Side-chain replacements in a minibinder against RatA

The target was the bacterial ribosome association toxin RatA.

Target sequence: MTEVHKTALVLHTAEQMFDLINDVARYPDFVPWCSKVEVKHDTADSIEATLYVSKAGLNYHFTTRNSKKRPVYMDMALVEGPFSAFSAVWTLTPLSDEACKVEFSMRFDFSGKLASFAMGKVFNSVATTMVDVFVQRADELYGSGF

Starting binder sequence: MKKRIKRILRRLRLYLRLWRKYGKPNDETFYNGSFDGSTTPQYMPAKKIDKILKKLIKKYEKKL

All structures and outcomes described here were predicted by computer, and none was tested experimentally.

Step 1. L18V shortened a leucine in the binder's first helix that rested against the target's Leu9. The replacement was predicted to impair binding, and the starting design remained the incumbent. The variant could not be placed on the target with confidence, so its contacts are unknown. Valine has less reach than leucine and suits a helix less well, either of which may have mattered in this particular sequence.

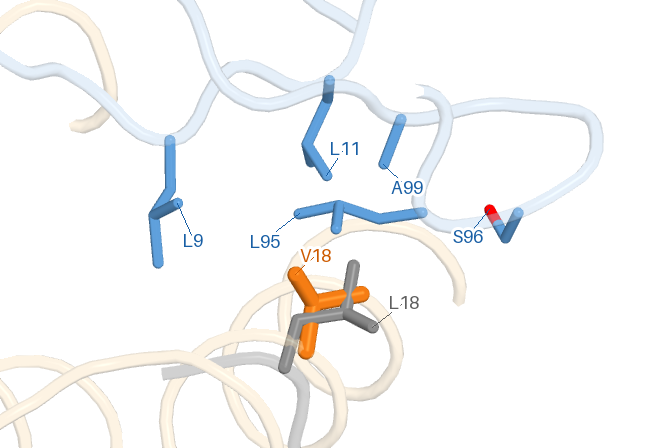
L18V, with the old side chain in gray, the new one in orange, and target residues including Leu9 and Leu95 in blue. Throughout, dashed lines are the polar contacts of just the one model drawn; the description keeps to bonds found in a majority of the models.

Step 2. G23Y/T29V changed a loop glycine with no lasting target contact and a strand threonine that lay against the target's Thr7. The modelled interaction became much stronger, and this variant became the incumbent. Tyr23 hydrogen-bonded to Thr7 and packed against the target's Thr7, Leu9 and Lys101, while Val29 touched Thr7 and Ala8. The binder's Phe30 and Tyr43 also gained contacts, with target Gln136 and Asp132 respectively. Tyrosine probably covered unused surface, and valine suits a strand, but this step could not separate their contributions.

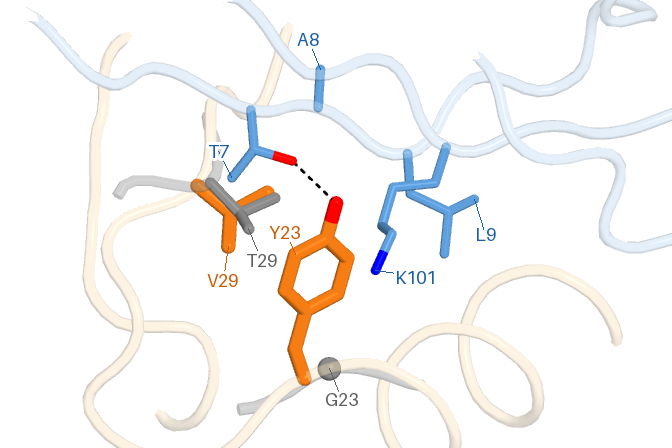
G23Y/T29V beside the target's Thr7, Ala8, Leu9 and Lys101.

Step 3. R4K exchanged one positive residue for another early in the first helix, where Arg4 only grazed the target's Phe146. It was predicted to be harmless but brought no gain, and was not kept. Lys4 was just as peripheral, which probably explains the tolerance. The binder's Arg11 lost a hydrogen bond to the backbone of target Ser144 at no evident cost.

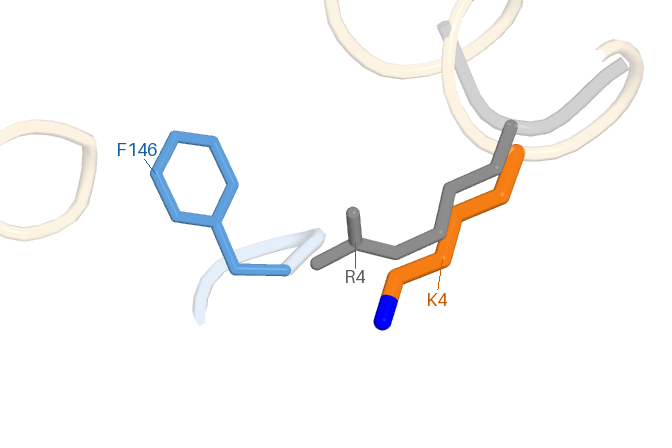
R4K near the target's Phe146.

Step 4. F35P put proline in place of a loop phenylalanine that leaned on the target's Phe146. This was predicted to improve binding and was carried forward. Pro35 still touched Phe146, which gained packing from the binder's Tyr15 and a hydrogen bond to its backbone from the binder's Arg7. Hydrogen bonds to target Ser144 and Asp139 were lost. Proline restricts the backbone and may have favored a loop shape that let the helix settle around Phe146.

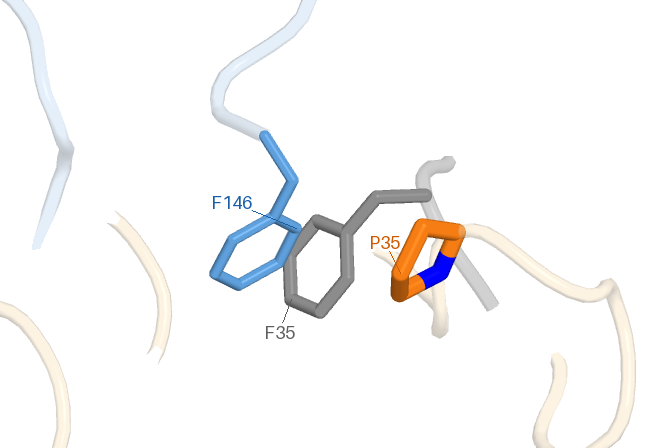
F35P alongside the target's Phe146.

Step 5. Y15L replaced a helix tyrosine that touched the target's Leu9, Leu11 and Phe146 and hydrogen-bonded to the Leu9 backbone. Predicted binding diminished, so the incumbent kept Tyr15. Leu15 reached Leu11 and Phe146 but no longer Leu9. Contacts also lapsed between binder Leu14 and target Leu11, and between binder Tyr23 and the backbone of target Ala8. Leucine was probably the wrong length and shape to span this hydrophobic patch.

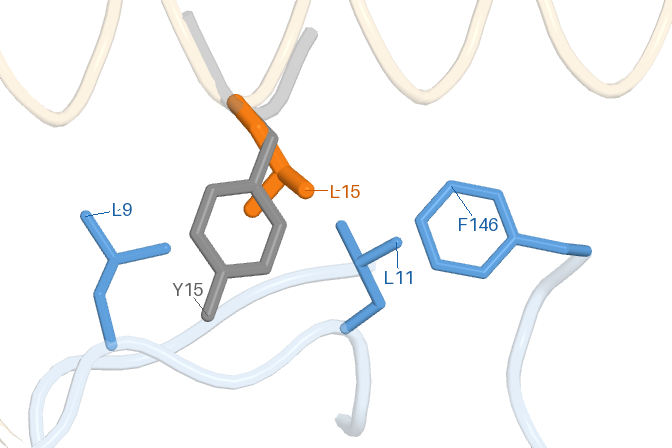
Y15L with the target's Leu9, Leu11 and Phe146.

Step 6. L18F introduced an aromatic ring where the binder's Leu18 now lay against the target's Leu9 and Leu95. The replacement was predicted to be harmful and was dropped. Phe18 retained both contacts and added target Ser96 and Ala99, while the backbone of binder Tyr22 gained a hydrogen bond to target Lys101. These additions do not explain the loss, although the rigid ring may have fitted the site awkwardly.

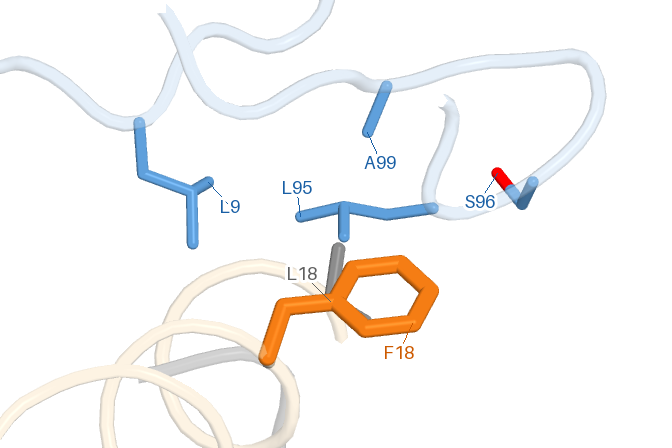
L18F among the target's Leu9, Leu95, Ser96 and Ala99.

Step 7. W19L reduced the bulk of a helix residue that packed against the target's Leu9. It was predicted to boost binding, and the variant became the incumbent. Leu19 touched the same residue, so the contacts offer no clear explanation. Possibly leucine, which favors helices, supplied the hydrophobic contact while fitting more easily among its neighbors than tryptophan had.

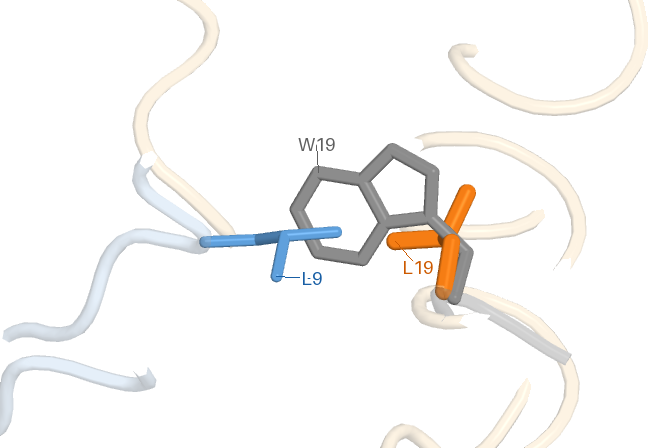
W19L next to the target's Leu9.

Step 8. Y15W/V29H altered both the helix tyrosine that spanned the target's Leu9, Leu11 and Phe146 and the strand valine that sat on its Ala8. The modelled interaction became far weaker, and neither replacement was kept. Trp15 had the same partners as tyrosine, and His29 touched Ala8 and Leu9 and hydrogen-bonded to the Leu9 backbone. However, the binder's Leu18 and Leu19 both lost Leu9, and its Tyr23 lost the bond to the Ala8 backbone. One or both of the larger side chains may have crowded these neighbors away.

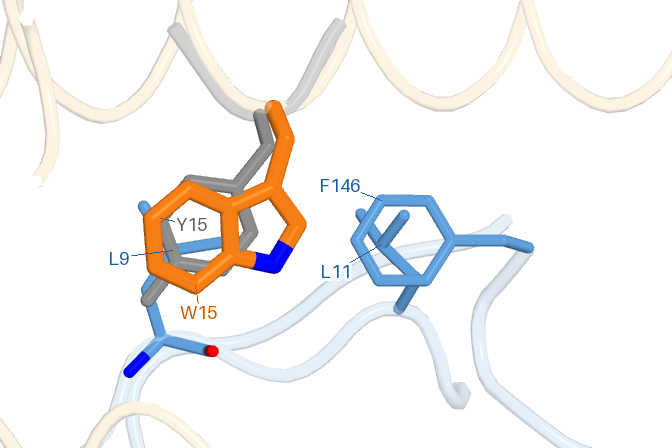
Y15W with the target's Leu9, Leu11 and Phe146.

Step 9. R7L removed a helix arginine that donated a hydrogen bond to the backbone of the target's Phe146. Predicted binding hardly changed, and the incumbent stood. Leu7 found no stable partner, and the binder's Arg11 lost both its hydrogen bond to the target's Leu11 backbone and its salt bridge with Glu98. These polar links may have been worth little overall, as is common where water competes for them.

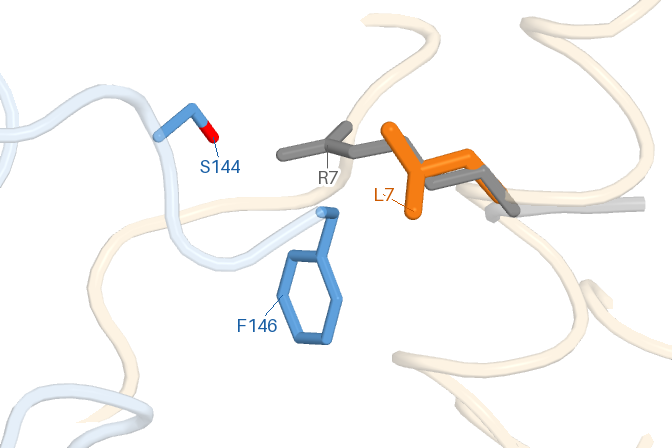
R7L near the target's Ser144 and Phe146.

Step 10. L18V/Y22T made two helix residues smaller: Leu18, which touched the target's Leu9 and Leu95, and Tyr22, which also touched Leu95. Together they were predicted to be harmless, with no advantage, and were not adopted. Val18 kept both partners, and Thr22 reached target Lys101 as well as Leu95. The binder's Tyr15 bonded to the Leu9 backbone, and its Phe30 met target Ala8. The contrast with step 1 suggests that valine's cost depended on context, and was offset here by Thr22 or by the replacements already adopted.

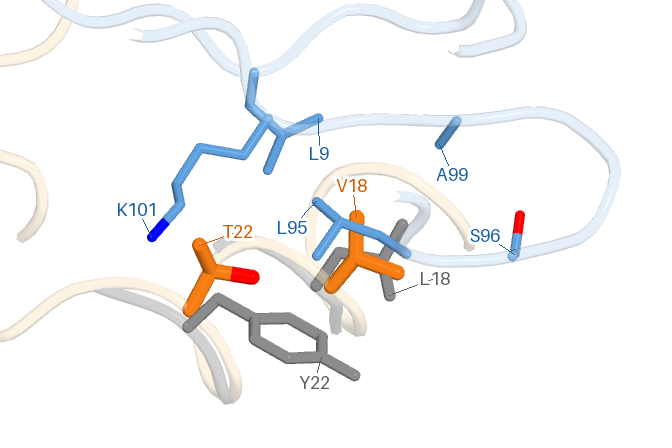
L18V/Y22T with target residues including Leu9, Leu95 and Lys101.

Step 11. Y23G/N32Q changed two loop residues. Tyr23 had packed against the target's Thr7 and Lys101 and hydrogen-bonded to Thr7 and the Ala8 backbone, while Asn32 had touched target Val135 and Gln136 and bonded to Asp139. The pair was predicted to impair binding and was discarded. Gly23 made no persistent contact, and Gln32 lay against target Phe146 instead of the former partners. Loss of the tyrosine is a plausible cause, consistent with step 2, although neither step changed it alone.

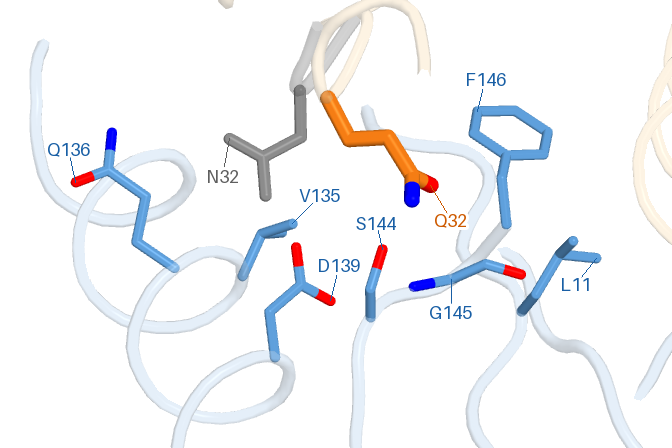
N32Q with target residues including Val135, Gln136, Asp139 and Phe146.

Step 12. L14N/Y15I replaced neighbors in the first helix, where Leu14 touched the target's Leu11 and Glu98 and Tyr15 covered its Leu9, Leu11 and Phe146. Binding was predicted to diminish sharply, leaving the incumbent in place. Asn14 hydrogen-bonded to Glu98 but gave up the packing, and Ile15 touched only Leu11. The binder's Arg11, Leu19 and Phe30 lost contacts too. Poorer coverage of the hydrophobic patch probably contributed, though the loss cannot be divided between the replacements.

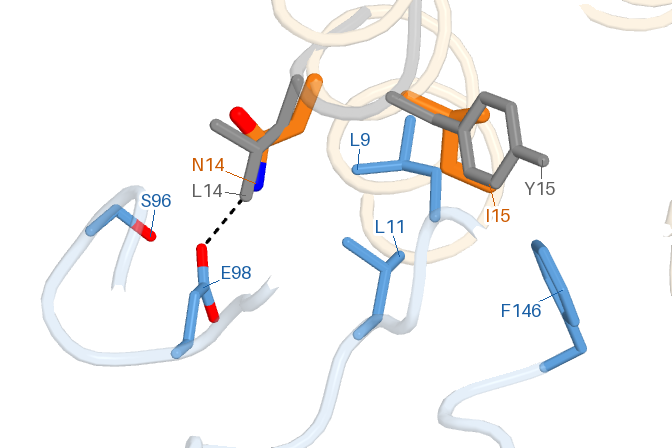
L14N/Y15I with target residues including Leu9, Leu11, Glu98 and Phe146.

Step 13. N32I placed a hydrophobic side chain where the loop asparagine had met the target's Val135, Gln136 and Asp139. The modelled interaction was about as strong as before, and Asn32 stayed. Ile32 packed against a different set of target residues, Val10, Leu11 and Phe146. Nearby, the binder's Phe30 traded target Gln136 for Ala8, and its Tyr31 lost Phe146. The new nonpolar contacts may have roughly balanced what was surrendered.

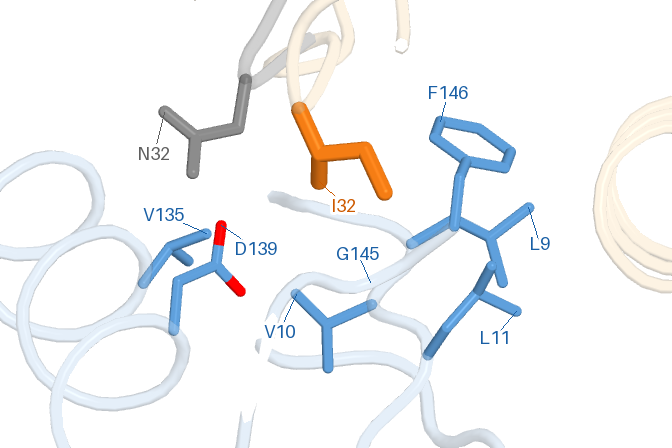
N32I with target residues including Val10, Leu11, Val135, Asp139 and Phe146.

Step 14. R11M removed the charge of a well-connected helix residue. On the target, Arg11 had formed a salt bridge with Glu98, hydrogen-bonded to the backbones of Leu11 and Gly145, and packed against Leu11 and Phe146. The replacement was predicted to be neither helpful nor harmful and was not retained. Met11 lay against the same residues without the polar bonds, while the binder's Leu14 and Tyr15 lost packing contacts. A long, flexible side chain thus seemed sufficient here, even uncharged.

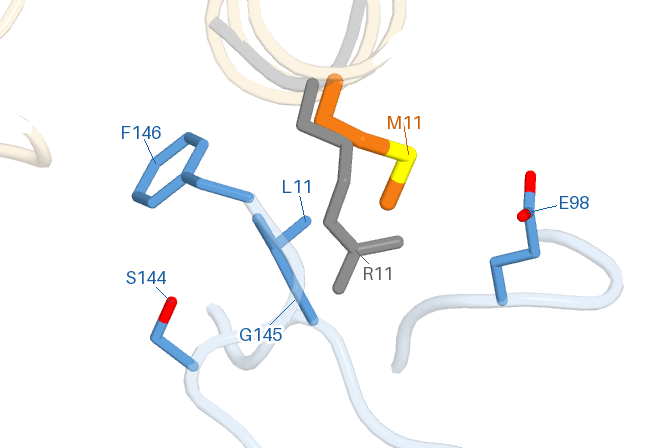
R11M with target residues including Leu11, Glu98, Gly145 and Phe146.

Step 15. R7K substituted lysine for the helix arginine bonded to the backbone of the target's Phe146. The predicted effect on binding was negligible, and the incumbent kept arginine. Lys7 held no consistent contact with the target despite its positive charge. As in step 9, the hydrogen bond appeared dispensable.

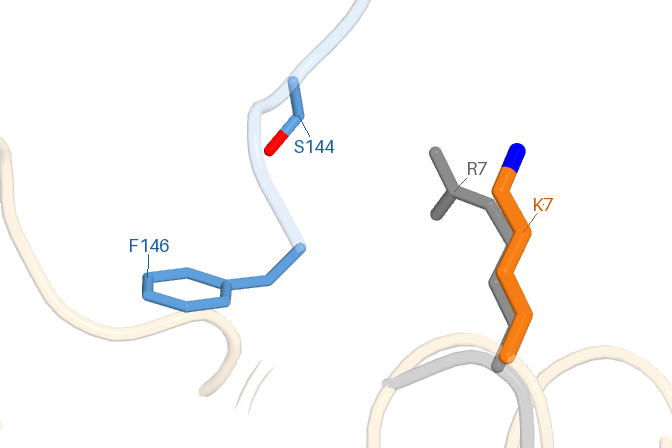
R7K near the target's Ser144 and Phe146.

Step 16. S38T added a methyl group to a loop serine that had no regular partner on the target. The modelled interaction was essentially unchanged, and the replacement was set aside. Thr38 was likewise unengaged, so this position probably lay too far from the interface for a small change to matter.

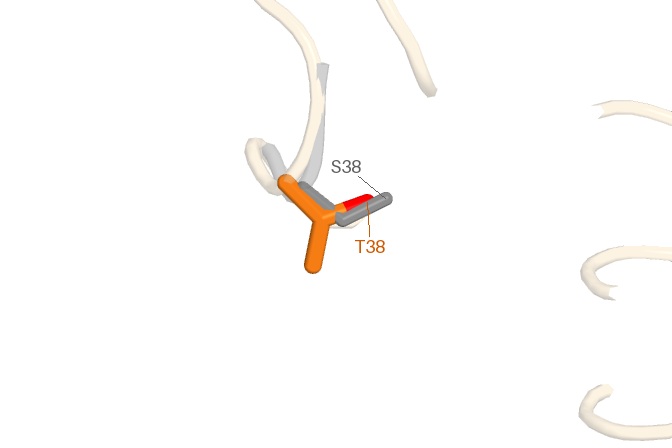
S38T, with no target residue close enough to be drawn.

The best design overall was the incumbent from step 7, which carried W19L/G23Y/T29V/F35P and was predicted to bind far better than the starting design.

Final binder sequence: MKKRIKRILRRLRLYLRLLRKYYKPNDEVFYNGSPDGSTTPQYMPAKKIDKILKKLIKKYEKKL

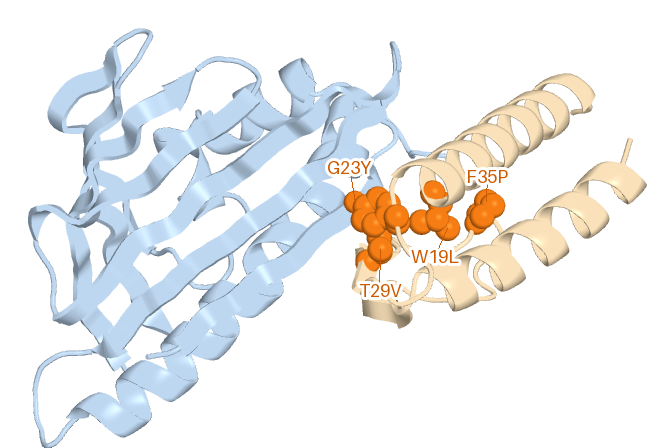
The final complex, with the target in pale blue, the binder in pale orange and the side chains that differ from the start as orange spheres.

The predictions favor a binder whose first helix covers the target's Leu9, Leu11, Leu95 and Phe146 with well-fitted, largely nonpolar side chains. Tyrosine is preferred at binder position 15, since every variant lacking it fared worse, though only leucine was tried there alone. Leucine suits positions 18 and 19, and probably 14. Valine at 18 was tolerated only in a later design that also carried Thr22.

Beyond the helix, the predictions favor binder Tyr23 and Val29 together, lying along the target strand at Thr7 and Ala8, and proline at position 35 beside target Phe146. In the final model the binder's Phe30 paired with the backbone of target Thr7, and its Tyr43 engaged target Lys6 and Asp132, although neither was varied. Binder positions 4, 7, 11, 32 and 38 each accepted a replacement with little predicted effect, even where hydrogen bonds or a salt bridge disappeared.

The changes to avoid, by these predictions, are large aromatic side chains at binder positions 18 and 19, leucine at 15, and the combinations Y15W/V29H, L14N/Y15I and Y23G/N32Q. Around the target's Leu9 in particular, a side chain that fits with its neighbors appears to be worth more than a larger one that touches more of the target.